# Fitting a minibinder to an acidic antitoxin surface

An acidic protein surface poses a chemical problem. Its carboxylates are comfortable in water, so a binder that covers them must offer charges or hydrogen bonds in return, while also fitting the greasy side chains between them. The target here, an addiction module antidote protein from Cyanophyceae, presented such a mixture of glutamates, aspartates, tyrosines and aliphatic residues.

Target sequence: MPTESYDDILVEELCDVEVAADYLSAAIEGGNVAEFLMALRYVADAHGGVGILAEITDLNRQSLYKMLSEHGNPTLINLIAVLKSVGLTLTVKPIESNAA

Starting binder, 94 residues: SEKIQKKKLKKLKRVLKGAIQKTEDILEDEDISEEDRKNTKKVKALLEEMLKVAKKVKGVNEAKDVFLDLLKEMAKYAIPGGMHIIWFIRSILN

Backbone model:
Amino acid sequence: MPTESYDDILVEELCDVEVAADYLSAAIEGGNVAEFLMALRYVADAHGGVGILAEITDLNRQSLYKMLSEHGNPTLINLIAVLKSVGLTLTVKPIESNAA
Amino acid sequence: SEKIQKKKLKKLKRVLKGAIQKTEDILEDEDISEEDRKNTKKVKALLEEMLKVAKKVKGVNEAKDVFLDLLKEMAKYAIPGGMHIIWFIRSILN
Repeated sequence: MPTESYDDILVEELCDVEVAADYLSAAIEGGNVAEFLMALRYVADAHGGVGILAEITDLNRQSLYKMLSEHGNPTLINLIAVLKSVGLTLTVKPIESNAA
Repeated sequence: SEKIQKKKLKKLKRVLKGAIQKTEDILEDEDISEEDRKNTKKVKALLEEMLKVAKKVKGVNEAKDVFLDLLKEMAKYAIPGGMHIIWFIRSILN
């Protein structure tokens, strides 16, 4: 079996915060919350892992693991805190409405 | 440039090989549903076709339309982590 896993390759790329922003934005646009939370878990792994993020956000380590799982349901406050801990912020844009 | 296109191609081959291994790992799990097994086999075959094409070209732009068509077909089959694989491949082609 190869020694390099897909997950390792992805995490290496996500160390670049601009790449991470692109990745998370694509996951948001997909509209699937579970996929977005898994994407955020990969970004967290690239930026020090859950242990570092728990320390920065002052969140319980187990709560953070649960939050960043496919079944997680983070509060908006906690989501913003996690994003901030990896150098990211949220923006809101108007939906382009051009219905006929 | 030609140098950038070769670098992207090398990265694409790395990612395809890793994604194929991920599908093989999924298929080794005897507890997955029949639908997930069927979809995973389809995704694996499409990834293998992409890798075959990638080995025949000198840069990603040479076969970009073929890669994008294969990604579009792959998106029809839901598997664990499929969106991440599709995104990653698309990001390399960009």

All structures and binding outcomes described here were computed, not measured. Each variant was built on the template, meaning the best design so far, and compared with it.

## The charged face of helix 1 and the start of helix 4

The first variant, R14H/K22A, sent computed binding sharply down. The binder's Arg14 had formed salt bridges with target Glu4 and Glu12, while its Lys22 had paired with target Asp7 and lain against Tyr6. The variant could not be placed reliably on the target. Neither alanine nor a mostly neutral histidine would be expected to sustain those charge pairs.

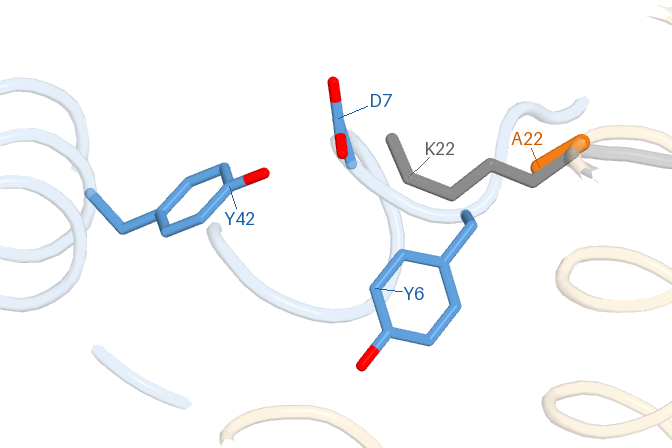
K22A laid onto the earlier design's pose near target Tyr6, Asp7 and Tyr42, with the old side chain gray, the new one orange and target residues blue. Here and below, any dashes link polar atoms that lie close in one sampled model; the text goes by what most predictions agree on, which may be fewer bonds.

With H84Y alone, computed binding fell steeply. The binder's His84 had hydrogen-bonded to target Tyr6 through the backbone, and also to Tyr23, while nestling against Tyr23, Glu35 and Ala39. No dependable complex emerged with tyrosine, whose larger ring may have been too much for this enclosed spot.

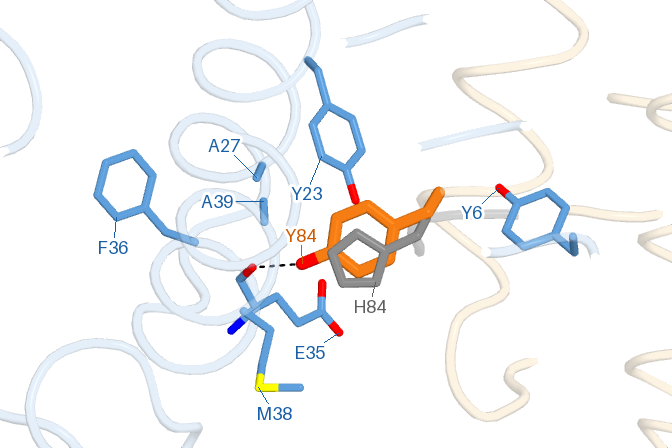
H84Y among target Tyr6, Tyr23, Glu35 and Ala39.

K11S left computed binding essentially level. The binder's Lys11 had made a salt bridge with target Glu13, and serine offered a hydrogen bond instead. As the pose shifted, binder Arg14 took up a salt bridge with Glu13, while binder Lys22 lost its own with target Asp7. Gains and losses apparently balanced, and the template kept its lysine.

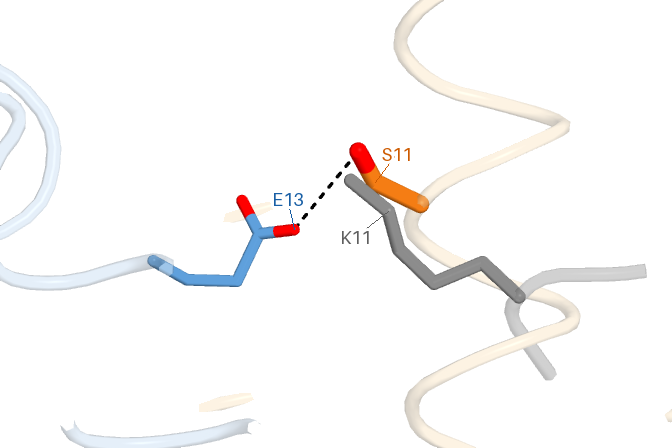
K11S beside target Glu13.

K11E/K22E/D25K brought a large drop in computed binding. Two binder lysines that had paired with target Glu13 and Asp7 became acids, and the new lysine went to a position with no lasting target contact. The pose was uncertain, but repulsion between like charges was a plausible cause.

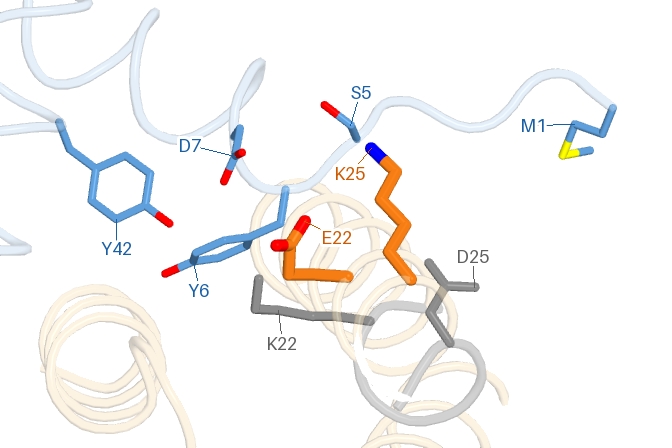
K22E and D25K near target Tyr6, Asp7 and Tyr42.

## Around the target's Tyr6 and Tyr23

Computed binding went far down with K22G/I85G/F88S, which left no trustworthy pose. Binder Lys22, Ile85 and Phe88 had all rested on target Tyr6, with Phe88 also covering Ile9, Leu10 and Glu13. The replacements removed much nonpolar surface, and the glycines may also have loosened the helices.

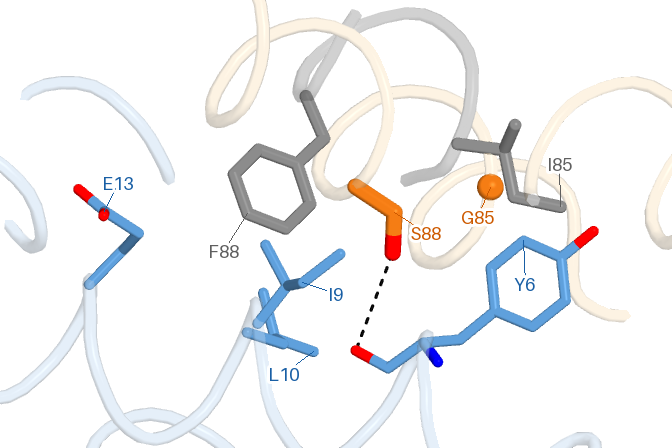
F88S and I85G facing target Tyr6, Ile9, Leu10 and Glu13.

G18I/W87Y also lowered computed binding greatly. Binder Gly18 had only grazed target Tyr6, whereas binder Trp87 had spread across target Val19, Tyr23 and Ala26. Without a credible model of the complex, crowding by isoleucine could not be separated from loss of the broad indole ring.

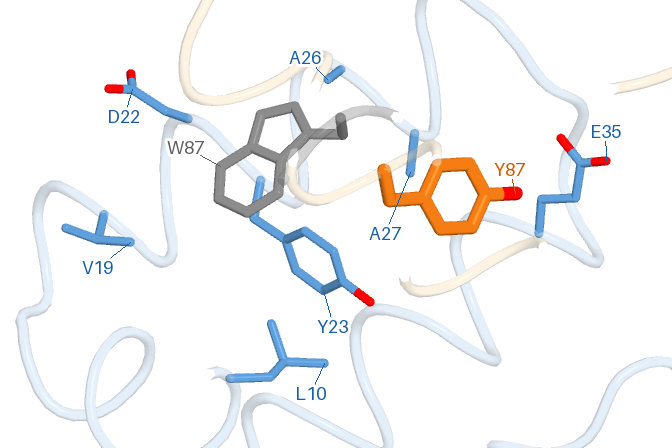
W87Y near target Val19, Tyr23 and Ala26.

For K11H/R14N/V15A, computed binding dropped a long way, and the binder found no settled position. The changes removed the positive charges facing target Glu4, Glu12 and Glu13, and trimmed a valine that had brushed target Tyr6 and Ile9. Serine had been tolerated at binder position 11, so suspicion fell more on the other changes or their combination.

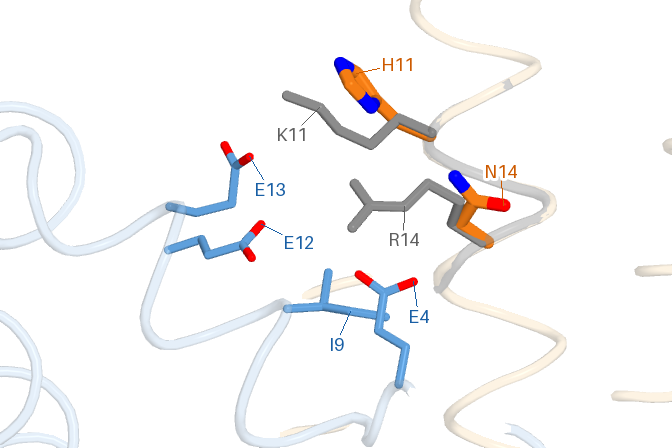
K11H and R14N laid onto the earlier design's pose near target Glu4, Ile9, Glu12 and Glu13.

K11Y/G18V took computed binding down. Tyrosine gave up the charge that had paired with target Glu13, and valine added bulk where glycine had skimmed target Tyr6. The pose was unresolved, though a second setback involving a β-branched residue at binder position 18 suggested limited room or a strained helix.

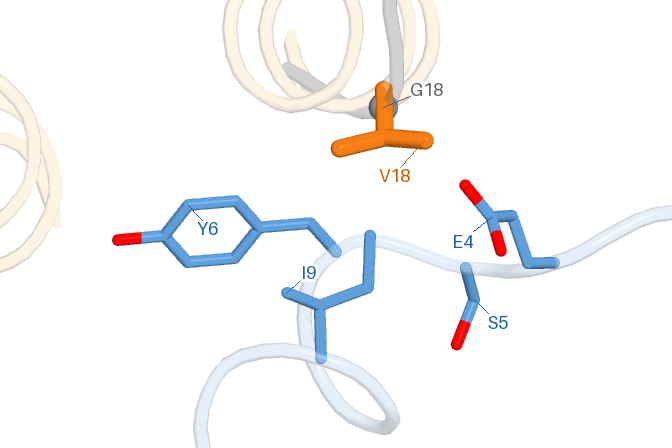
G18V beside target Glu4, Ser5, Tyr6 and Ile9.

After K11R/R14K/I85A, computed binding was much lower, with no reliable placement. Both swaps on helix 1 preserved positive charge opposite the target's glutamates, while alanine removed most of the side chain that had leaned on target Tyr6. That lost packing was a reasonable suspect, but it was not tested alone.

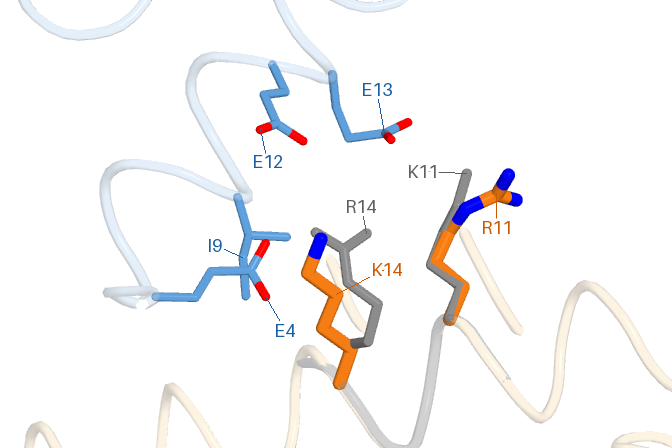
R14K and K11R laid onto the earlier design's pose near target Glu4, Glu12 and Glu13.

A19Q/K22M/F88P drove computed binding steeply down and gave no convincing complex. Glutamine enlarged a residue at the fringe of target Tyr6, and methionine could not pair with target Asp7 as lysine had. Proline removed the ring over target Ile9 and Leu10 and probably distorted binder helix 4.

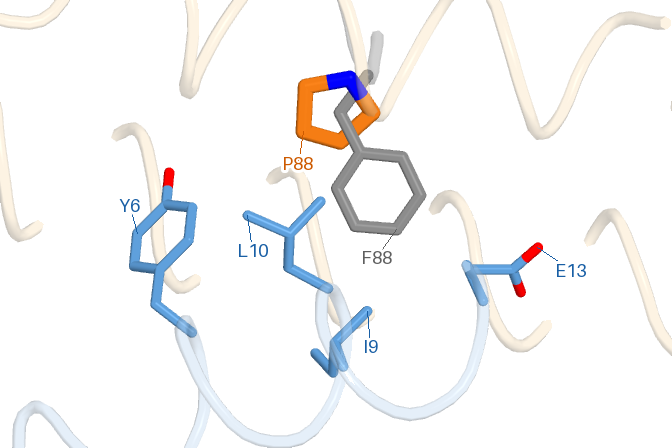
F88P facing target Tyr6, Ile9, Leu10 and Glu13.

## The mouth of helix 4 and its neighbours

H84G raised computed binding by a wide margin. Glycine gave up the histidine's contacts with target Tyr23, Glu35 and Ala39 but kept the backbone hydrogen bond to Tyr6. Binder Gly81 gained a backbone hydrogen bond to target Glu35 and binder Val15 settled onto Tyr6, although binder Arg14 let go of target Glu12.

Together with the tyrosine result, this suggested that a ring at binder position 84 obstructed a closer fit, despite its contacts. The first turn of a helix exposes backbone NH groups, which are natural partners for a carboxylate once it can approach. This variant became the template.

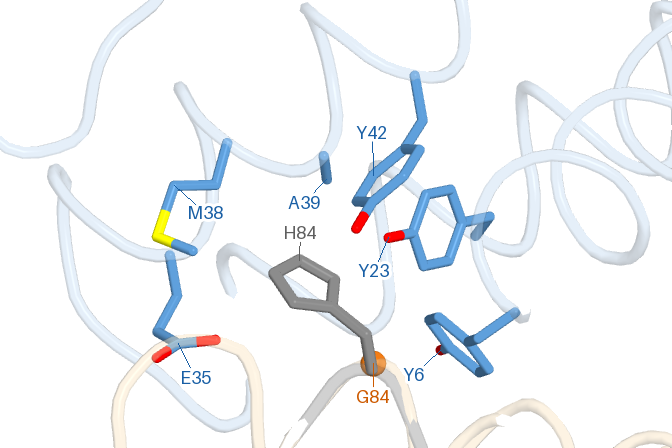
H84G among target Tyr6, Tyr23, Glu35 and Ala39.

On that template, K11R/R14E/M83F moved computed binding down. Binder Arg11 preserved the salt bridge to target Glu13, and binder Phe83 extended the methionine's contact with target Glu35 to Gly30 and Gly31. However, binder Glu14 put a negative charge beside target Glu4, where arginine had formed a salt bridge, and binder Val15 left Tyr6. The charge reversal seemed the likeliest cost.

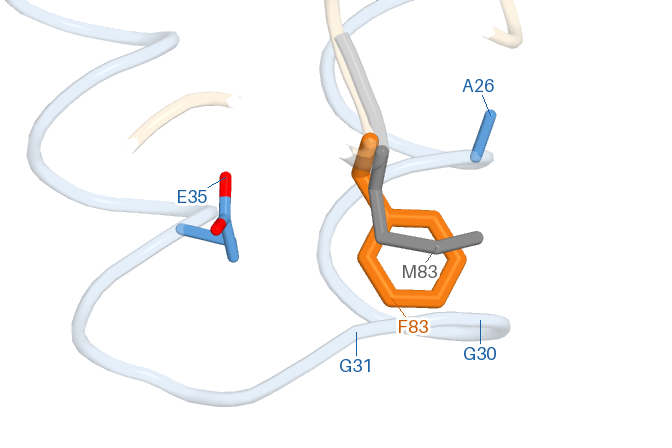
M83F against target Ala26, Gly30, Gly31 and Glu35.

The single change F88W caused a large fall in computed binding. Phenylalanine had fitted among target Tyr6, Ile9, Leu10 and Glu13, but tryptophan yielded no well-defined pose. Its larger double ring was probably the wrong shape for the patch.

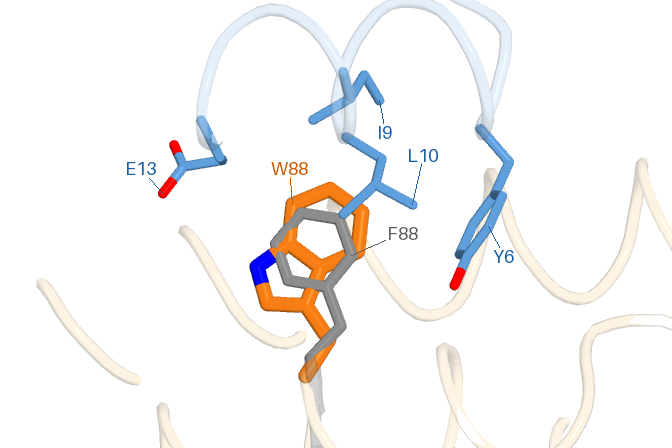
F88W among target Tyr6, Ile9, Leu10 and Glu13.

G82N/F88I likewise pulled computed binding far down, leaving the pose in doubt. Asparagine added a side chain where glycine had just reached target Glu35. Isoleucine kept binder position 88 hydrophobic, but may have lacked the flat face and reach needed to cover target Tyr6, Ile9 and Leu10.

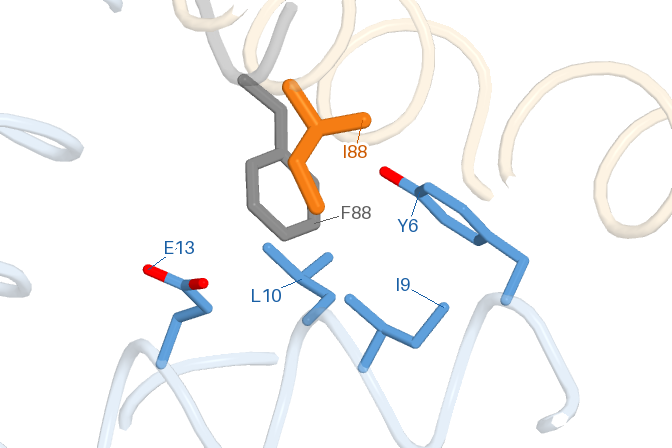
F88I facing target Tyr6, Ile9, Leu10 and Glu13.

## Between the target's Tyr6 and Glu35

Computed binding went up with G18A/I26E/I85R. Binder Ala18 turned a glancing contact with target Tyr6 into real packing, and binder Arg85 still lay against that ring, as the isoleucine had. Binder position 26 stayed clear of the target. Binder Pro80 now met target Met38 and Glu70, and binder Met83 gained a backbone hydrogen bond to Glu35.

These gains came at the expense of backbone hydrogen bonds from binder positions 84 and 85 to Tyr6, the contact of binder Val15 with that residue, and that of binder Trp87 with target Val19. Alanine's helix-friendly methyl may have fitted where branched residues had not, though no change could be credited alone. All three entered the template.

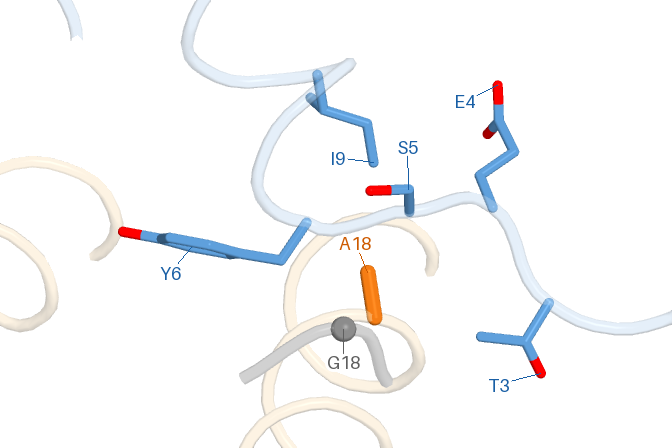
G18A beside target Glu4, Ser5, Tyr6 and Ile9.

A19L/G82H/W87Y turned computed binding downward. Binder Leu19 packed against target Tyr6 more fully than alanine had. Binder Tyr87 lost the tryptophan's contact with target Asp22 but reached Ala27 and hydrogen-bonded to Glu35. Meanwhile, binder positions 82 and 83 lost their backbone hydrogen bonds to Glu35, and binder Pro80 left target Met38 and Glu70. Unseating the start of helix 4 may have outweighed the new contacts.

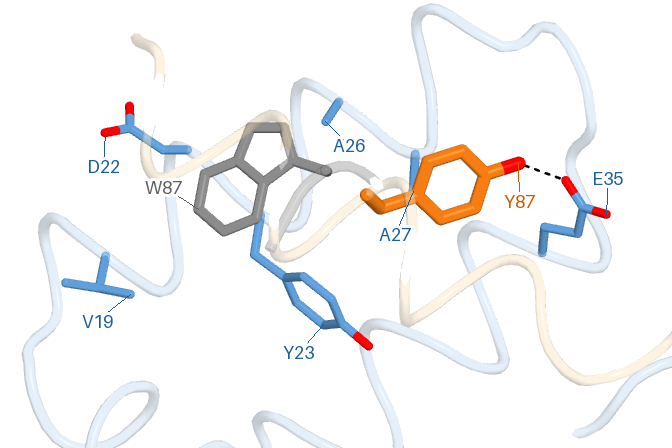
W87Y near target Asp22, Tyr23, Ala26, Ala27 and Glu35.

With R14K/M83H, computed binding rose. Binder Lys14 retained the arginine's salt bridge to target Glu4 and its contact with Ile9. Binder His83 kept the methionine's hold on target Glu35, spread onto Ala26, Gly30 and Gly31, and hydrogen-bonded to the backbone of Gly30. Binder Gln21 also met target Pro2. A flat, polar ring plausibly suited the backbone exposed by those glycines, although the two changes were not separated. Both were carried forward.

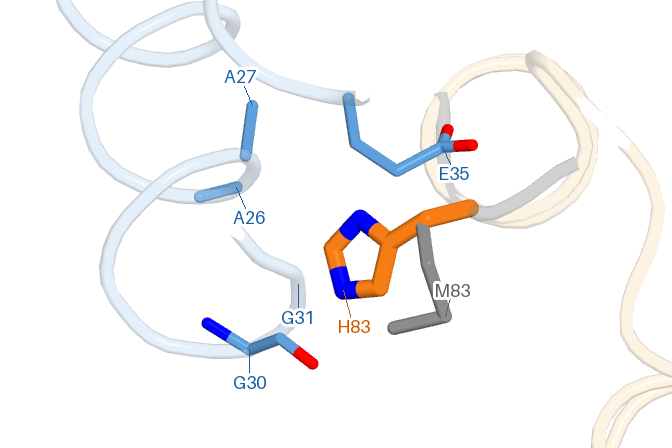
M83H against target Ala26, Gly30, Gly31 and Glu35.

## The target's first helix

K22I sent computed binding far down, and no secure pose remained. Lysine had laid its hydrocarbon stem on target Tyr6 and offered its charged tip to Asp7. Isoleucine could supply only the nonpolar part, suggesting that reach and charge mattered here.

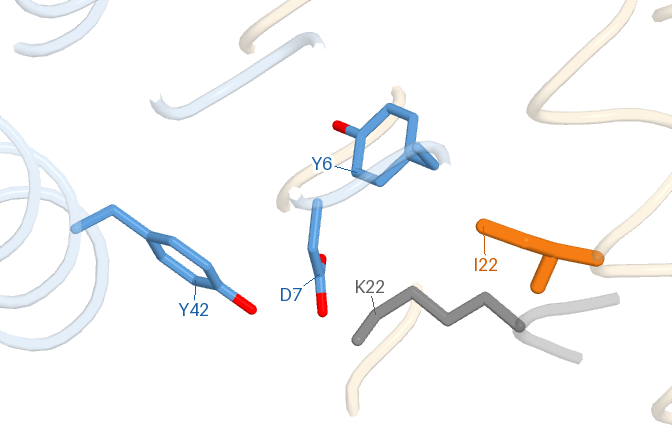
K22I near target Tyr6, Asp7 and Tyr42.

Under F88Y, computed binding plunged. The binder's phenylalanine had sat against target Tyr6, Ile9, Leu10 and Glu13, and one added hydroxyl left the complex poorly defined. The site may have offered that group neither room nor a hydrogen-bonding partner.

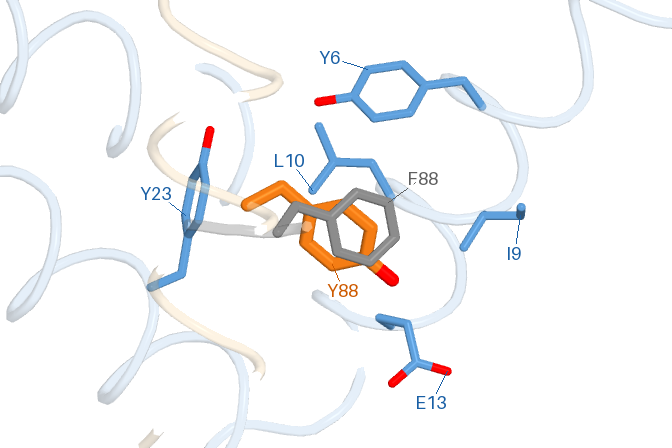
F88Y among target Tyr6, Ile9, Leu10, Glu13 and Tyr23.

## The interface as a whole

The best design carried R14K/G18A/I26E/M83H/H84G/I85R. Its computed binding was far above that of the starting binder, and its interface was predicted with confidence.

Final sequence: SEKIQKKKLKKLKKVLKAAIQKTEDELEDEDISEEDRKNTKKVKALLEEMLKVAKKVKGVNEAKDVFLDLLKEMAKYAIPGGHGRIWFIRSILN

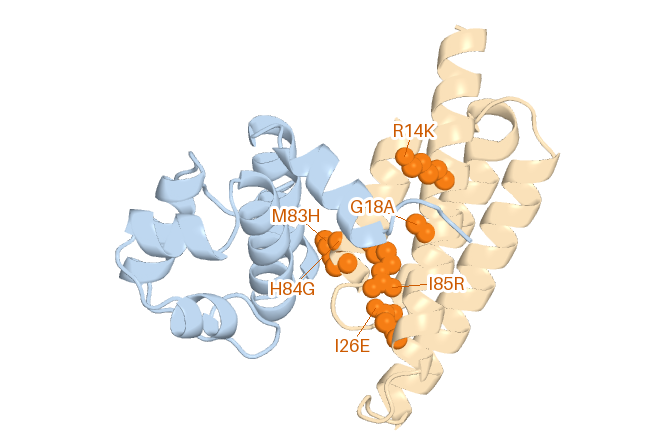
The final complex, with the target pale blue, the binder pale orange and side chains that differ from the start as orange spheres.

The predictions favored a closely fitted aromatic core. Phenylalanine at binder position 88 covered target Tyr6, Ile9 and Leu10, and even tyrosine or tryptophan lowered computed binding sharply. Binder Trp87 lay across target Asp22, Tyr23 and Ala26. Around target Tyr6, the models preferred a small alanine at binder position 18 and a side chain long enough to reach the ring at 85, though the evidence for 18, 85 and 87 came from combined changes.

At the start of helix 4, they favored exposed backbone facing target Glu35, with glycines at binder positions 81, 82 and especially 84, and a histidine at 83 reaching target Gly30. Along helix 1, they favored lysine at binder position 22 for target Asp7 and a positive charge at 14 for target Glu4, while position 11 was more forgiving. The features to avoid, by these predictions, were acids opposite the target's carboxylates, β-branched residues at binder positions 18 and 22, rings at 84, and any of the tested substitutes for Phe88.